The target is ClpC1, the ATP-binding subunit of the ATP-dependent Clp protease from Actinomycetes.

Target sequence: MGVTKQAAQKKFVPKASDDAPMDASQGFSRFTPRARNVVVVSQNEAHRLRSTAISPAHLVLGLLAQPDSLGYRFLAAQGPSADEIREAALAVTGPTLDADAEQAPLIPFDAAARKALELTFREALRLGHDYAGTEHVLLALLENENGDGLLTSLGVTKARVEADLVAALDLS

Starting minibinder: LIYYYEIEKMSRKERLKTIKKLKEKYKDDPIEDFRKEVENAEKATDEEVFEYLFDLVNHEQQDAMEKSPFFKI

Computed backbone of the complex, before any changes:
Amino acid sequence: MGVTKQAAQKKFVPKASDDAPMDASQGFSRFTPRARNVVVVSQNEAHRLRSTAISPAHLVLGLLAQPDSLGYRFLAAQGPSADEIREAALAVTGPTLDADAEQAPLIPFDAAARKALELTFREALRLGHDYAGTEHVLLALLENENGDGLLTSLGVTKARVEADLVAALDLS
Amino acid sequence: LIYYYEIEKMSRKERLKTIKKLKEKYKDDPIEDFRKEVENAEKATDEEVFEYLFDLVNHEQQDAMEKSPFFKI
């Protein structure tokens, strides 16, 4: 069962060839393979849960599925366990379809999730990066919560995560 | 679209059939390791067949999401 997600992580590294500033109109082309997998897993989780929309909570579930990523590592360093984070996310994934309702093949992002993905590009740009990684997804989720949300309620803060990220980049 | 939890429920025969379908759908994609792995699926172990199908499904999902309303406007 776990082999499935690891195999998916290895297949696409899109080349970034655009000189223009990064934004949401560029789609997945600037996302690292692991960041793309966060989004793919969020779609799969929403479908499995029969959610009517992909929420920031589903993106958190996607991030937990990328244990080799910087975003996961920084999140895991904040105190809460992966199981505590998963439980908190599952509690707020939002409305689901009735068991017998037909489910859409591609589940739309809700407004908050779309905002988080847009903020991902802005966080990458703010840090001077020409790629959007799982670390930028995590920073964007925290920015989108604005001090009131599932990660914040567990004691995870953008300030601490960013401090860890900056420290890690200075050492490399 | 095919989802990861559906692949887990498929028999080897169903997986091979789905591989053939997706391979045809993406036959014109650029040459990559992914294409080489798909060409060997019928002679592969059950684990290799699962991994080949997973990679094709991942590609299809990324393609669909790149075309989604989130990335248009």

All structures here are modeled, and the effects on binding are estimates that have not been tested by experiment.

Checked in silico, M65I looks like an upgrade on the starting binder. From helix 4, Ile65 touches the same target residues as methionine: Phe28, Val39 and Val40. Its stiffer, branched side chain may fill this hydrophobic patch at less cost in flexibility. Nearby, binder Asn58 gains a hydrogen bond to target Asn37, while binder Glu66 loses its salt bridge to target Arg36. This mutant becomes the reference, the design against which new mutations are made and judged.

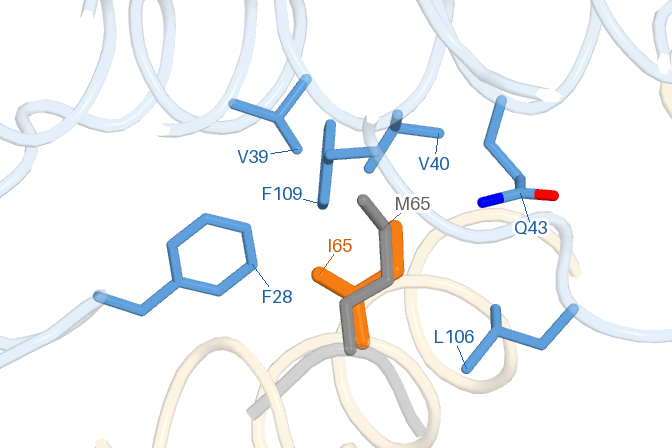
M65I beside Phe28, Val39 and Val40, with the old side chain gray, the new one orange and target residues blue. In every panel, a dashed line is a polar contact in that particular model; the text goes by what most predictions agree on, which may be fewer bonds.

The model suggests that E8K with F54L leaves affinity lower than before. Neither position, in helices 1 and 4 respectively, touches the target steadily before or after, so the contacts do not explain the loss.

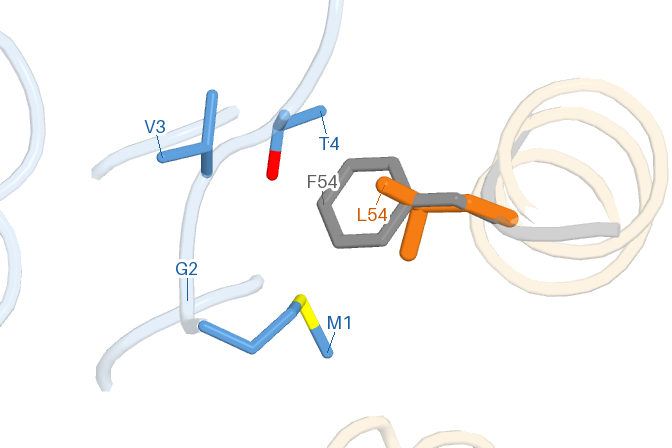
F54L near target Val3 and Thr4.

The E8R substitution is predicted to reduce affinity sharply. No reliable bound arrangement emerges, although Glu8 has no steady target contact to lose. Both mutants with a positive charge here fare poorly, hinting at an indirect role for the glutamate, perhaps in the binder's fold.

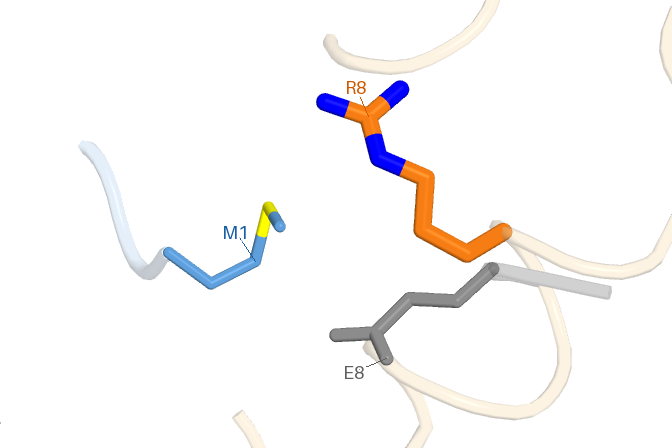
E8R, laid onto the reference pose, near target Met1.

The expected effect of L1W, D55Y, A64L and I65P together is strongly detrimental. The model cannot place this mutant with confidence. In the reference, binder Leu1 and Ala64 only graze target Leu106, Asp55 makes no steady contact, and Ile65 sits on the hydrophobic patch. A proline disrupting helix 4 is a plausible cause, though it is not tested alone.

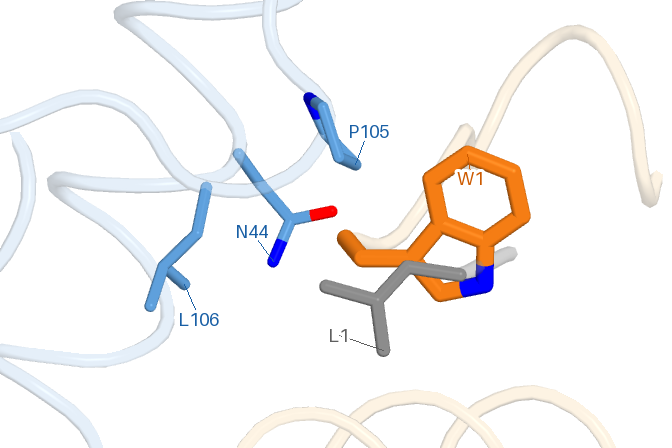
L1W, laid onto the reference pose, near target Pro105 and Leu106.

The Y3H mutant is predicted to engage the target about as strongly as the reference does. In the binder's N-terminal loop, histidine preserves tyrosine's contact with target His47 and its hydrogen bond to the Pro105 backbone. The binder shifts, and the ring trades contact with target Asn44 for Pro105. Either polar aromatic ring seems to serve, and Tyr3 stays.

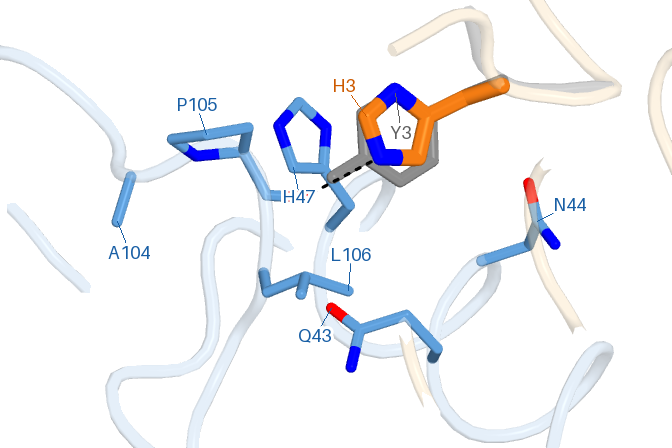
Y3H among target Asn44, His47 and Pro105.

For binding, P30L with F50K is computed to be beneficial. Loop residue Pro30 has no steady target contact, whereas Leu30 rests against target Phe12. The backbones of binder Asp29 and Ile31 now hydrogen-bond to those of target Val13 and Lys11, respectively. Removing proline may free the loop to pair this way, although a contribution from Lys50, which like Phe50 makes no steady contact, cannot be excluded. Both mutations enter the reference.

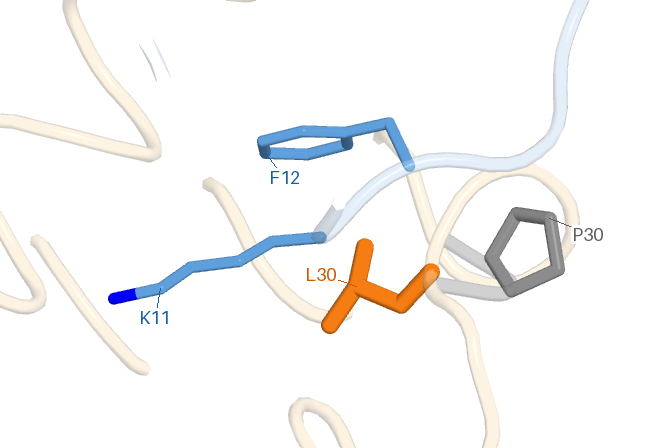
P30L beside target Lys11 and Phe12.

Checked in silico, Q62Y with I65L looks like a major downgrade. In helix 4, Tyr62 keeps glutamine's contact with target Arg36 but exchanges Phe28 for Val40. Leu65 reaches target Leu106 but loses Val39 and Phe109, both touched by the reference's isoleucine. Binder Glu66 also loses a hydrogen bond to the target's Phe28 backbone. Shape may matter here as much as hydrophobicity.

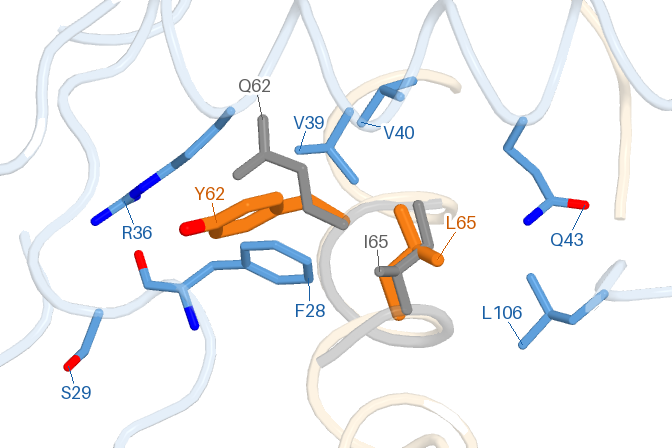
Q62Y and I65L near target Phe28, Arg36, Val39 and Val40.

The model suggests that I31S with I65Y leaves affinity far lower. Ser31 adds hydrogen bonds to the target's Lys10 and Lys11 backbone but gives up isoleucine's packing against Phe12 and Val13. Tyr65 bonds to the target's Ile107 backbone while leaving Val39 and Val40. The new polar contacts apparently fail to repay the lost nonpolar ones.

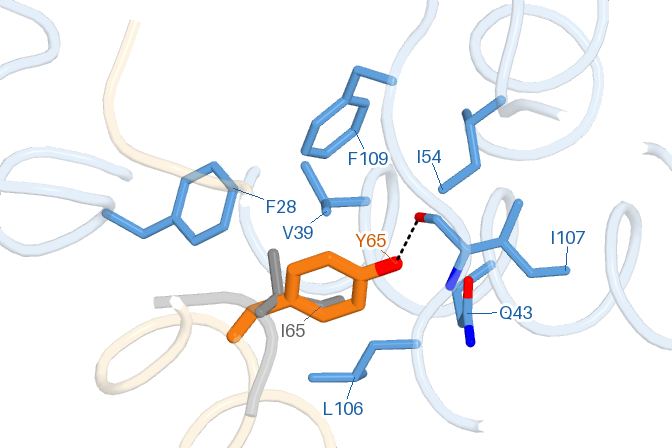
I65Y among target Phe28, Gln43, Leu106, Ile107 and Phe109.

The D29E substitution is expected to reduce affinity. Both residues, at the end of helix 2, make the same main-chain hydrogen bond to target Val13, so the contacts offer no explanation. The shorter aspartate may better support the adjoining binder loop.

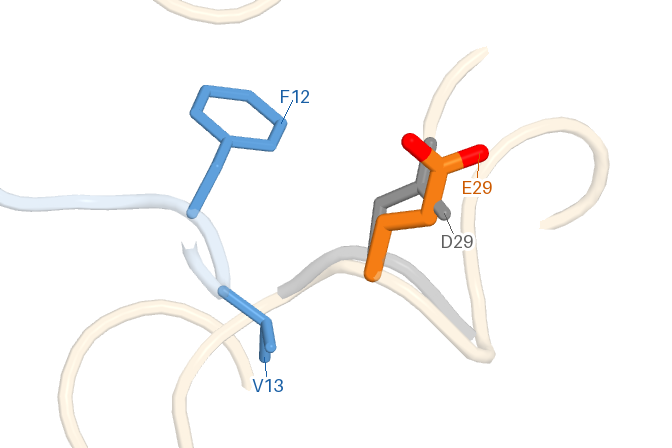
D29E beside target Phe12 and Val13.

The predicted effect of I31T, F34G, F70S and I73L together is beneficial. Thr31 offers both a hydroxyl and a methyl group, bonding to the target's Lys10 and Lys11 backbone while retaining contact with Phe12 and Val13. In helix 3, Gly34 gives up phenylalanine's packing on target Lys11 and Phe12, perhaps making room for the new salt bridge from binder Glu37 to Lys11.

In the binder's tail, Ser70 trades target Arg114 and Leu117 for Pro108 and Phe109, hydrogen-bonding to the latter's backbone. Residue 73 leaves target Ser25 and only brushes Arg114. No single mutation can be credited, and all four pass into the reference.

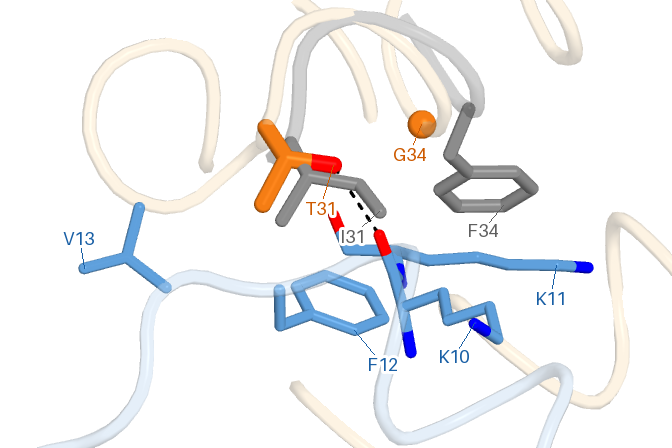
I31T and F34G along target Lys10, Lys11, Phe12 and Val13.

The mutant carrying Y5F and Q61S is modeled as engaging the target far less strongly than the reference does. Phe5 in helix 1 still lies against target His47 and Arg48 but lacks the hydroxyl that bonds to His47. Ser61 in helix 4 keeps target Val40 but loses glutamine's hydrogen bond to Asn44. Polar anchoring to this target helix probably matters.

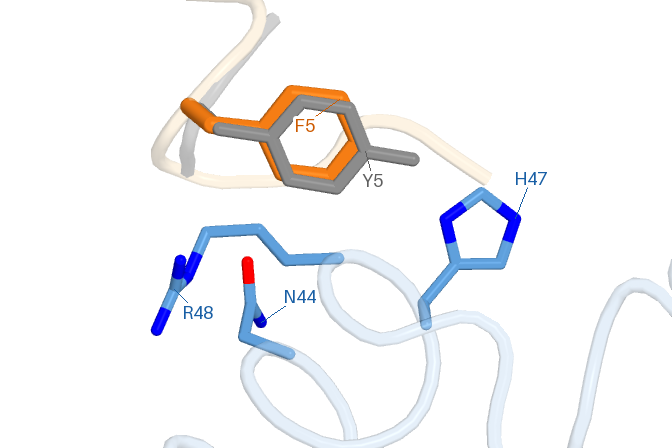
Y5F beside target His47 and Arg48.

For binding, the combination of Y4Q, K50N, E66I and S70E is predicted to be highly detrimental. Gln4 adds a hydrogen bond to target Asn44 but loses tyrosine's contact with Val40. Ile66 cannot reproduce glutamate's salt bridge to target Lys15 or its bond to the Phe28 backbone, and Glu70 loses serine's hold on target Phe109. Position 50 still makes no steady contact. Any of these losses could contribute.

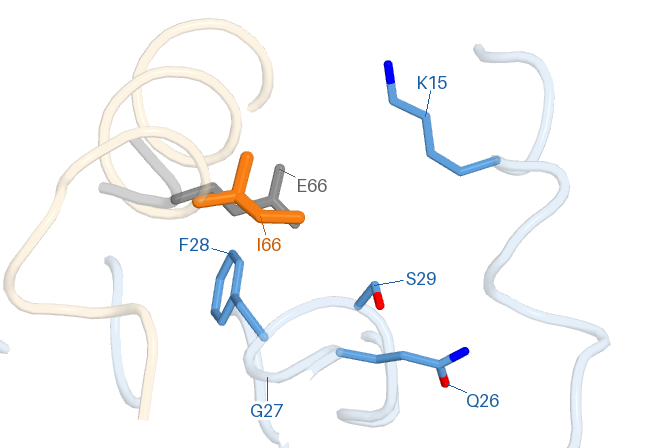
E66I near target Lys15, Phe28 and Ser29.

Checked in silico, E37D with E66Y looks like a steep downgrade. Asp37 preserves the salt bridge to target Lys11. Tyr66 still touches target Gly27 and Phe28 but, like Ile66, forfeits the Lys15 salt bridge and the backbone hydrogen bond. The shared loss suggests that the carboxylate at 66 is important, though neither mutant isolates it.

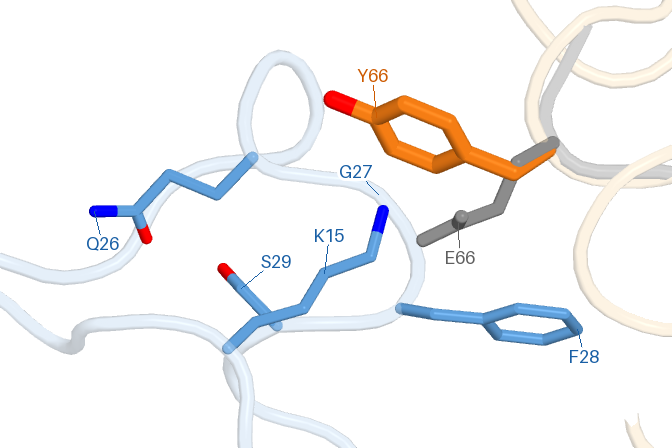
E66Y near target Lys15, Gly27 and Phe28.

The model suggests that Y3D, F54V, H59W and S68W leave affinity much lower. The binder shifts, and Asp3 touches only target Val41, abandoning tyrosine's contacts with Gln43, Asn44, His47 and Pro105. Binder Tyr4 also leaves target Val40 and Asn44, and Val54 loses phenylalanine's contact with target Val3. Trp59 adds target Lys15 to its Phe12 contact, and Trp68 nestles among target Val39, Leu106 and Phe109. This added bulk seems unable to compensate for the displaced N-terminus.

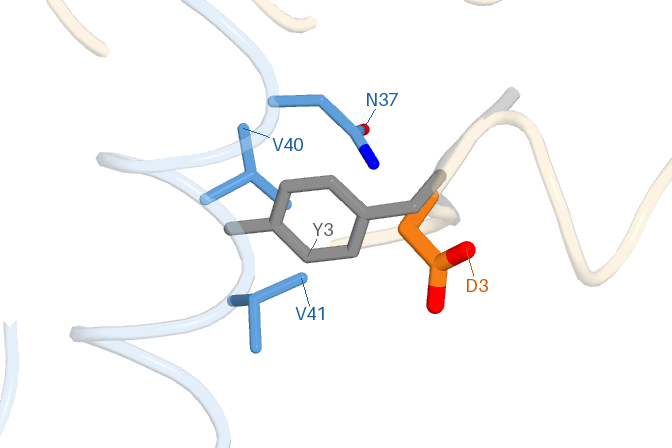
Y3D near target Val40 and Val41, with the old binder laid onto the new pose.

Together, the T31I, A41S, S70F and L73I substitutions are predicted to reduce affinity greatly. Phe70 returns to target Arg114 and Leu117 without serine's backbone bond, Ile73 touches target Ala24, and position 41 stays out of steady contact. The restored Ile31 makes no steady contact, and binder Asp29 loses its pairing with target Val13. Isoleucine does engage this loop in earlier designs with Phe34, so its fit may depend on its surroundings.

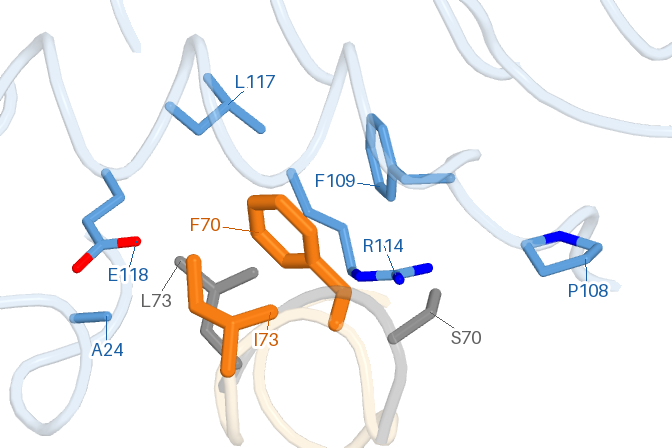
S70F and L73I near target Ala24, Phe109, Arg114 and Leu117.

The expected effect of E37Q, E47K, H59S and F71I together is detrimental. Neutral Gln37 still touches target Lys11 but loses the salt bridge. Ser59 keeps histidine's contact with target Phe12 and bonds to the Lys11 backbone, while position 47 has no steady contact either way. As the binder shifts, Ile71 keeps target Phe109 but exchanges Gly27, Phe28, Val39 and Leu117 for Leu106 and Pro108. The lost charge pair and aromatic packing are both plausible causes.

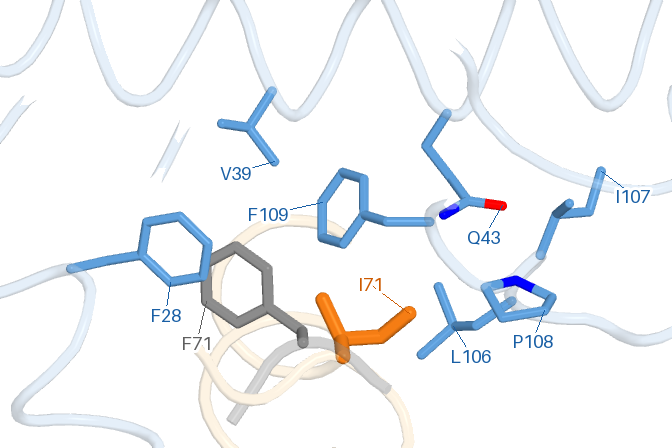
F71I near target Phe28, Leu106, Pro108 and Phe109.

The best design carries P30L, I31T, F34G, F50K, M65I, F70S and I73L. It has a confidently modeled interface and is predicted to bind far better than the starting binder.

Final sequence: LIYYYEIEKMSRKERLKTIKKLKEKYKDDLTEDGRKEVENAEKATDEEVKEYLFDLVNHEQQDAIEKSPSFKL

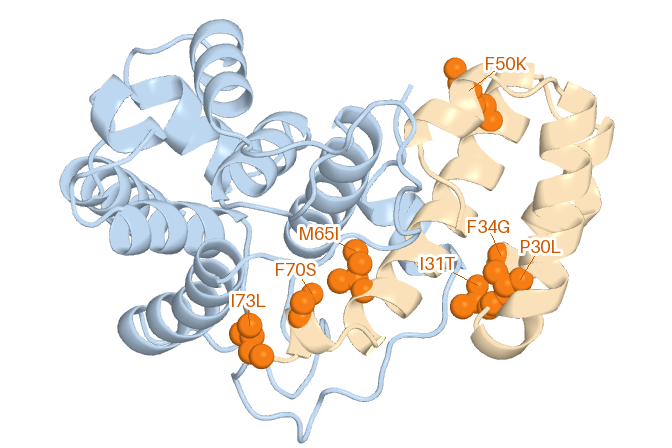
The final complex, with the target pale blue, the binder pale orange and side chains that differ from the start as orange spheres.

The predictions favor a binder that covers the target's Phe28, Val39 and Phe109 with a compact, branched isoleucine at 65 and an aromatic ring at 71, supported by Ser70 bonding to the target backbone. Along the target helix from Val40 to Arg48, they favor a polar aromatic at binder position 3, tyrosines at 4 and 5, and glutamine at 61. The target's Lys10 to Val13 loop is best met by main-chain pairing from binder Asp29 and Thr31, with Leu30 against target Phe12. Acidic side chains at binder positions 37 and 66 complement target Lys11 and Lys15.

The predictions disfavor positive charge at binder position 8 and a longer acid at 29. With less certainty, since these mutations come in groups, they also argue against proline, leucine or tyrosine at 65, aspartate at 3, removing the charge at 37 or 66, and stripping the hydrogen-bonding groups from 5 and 61.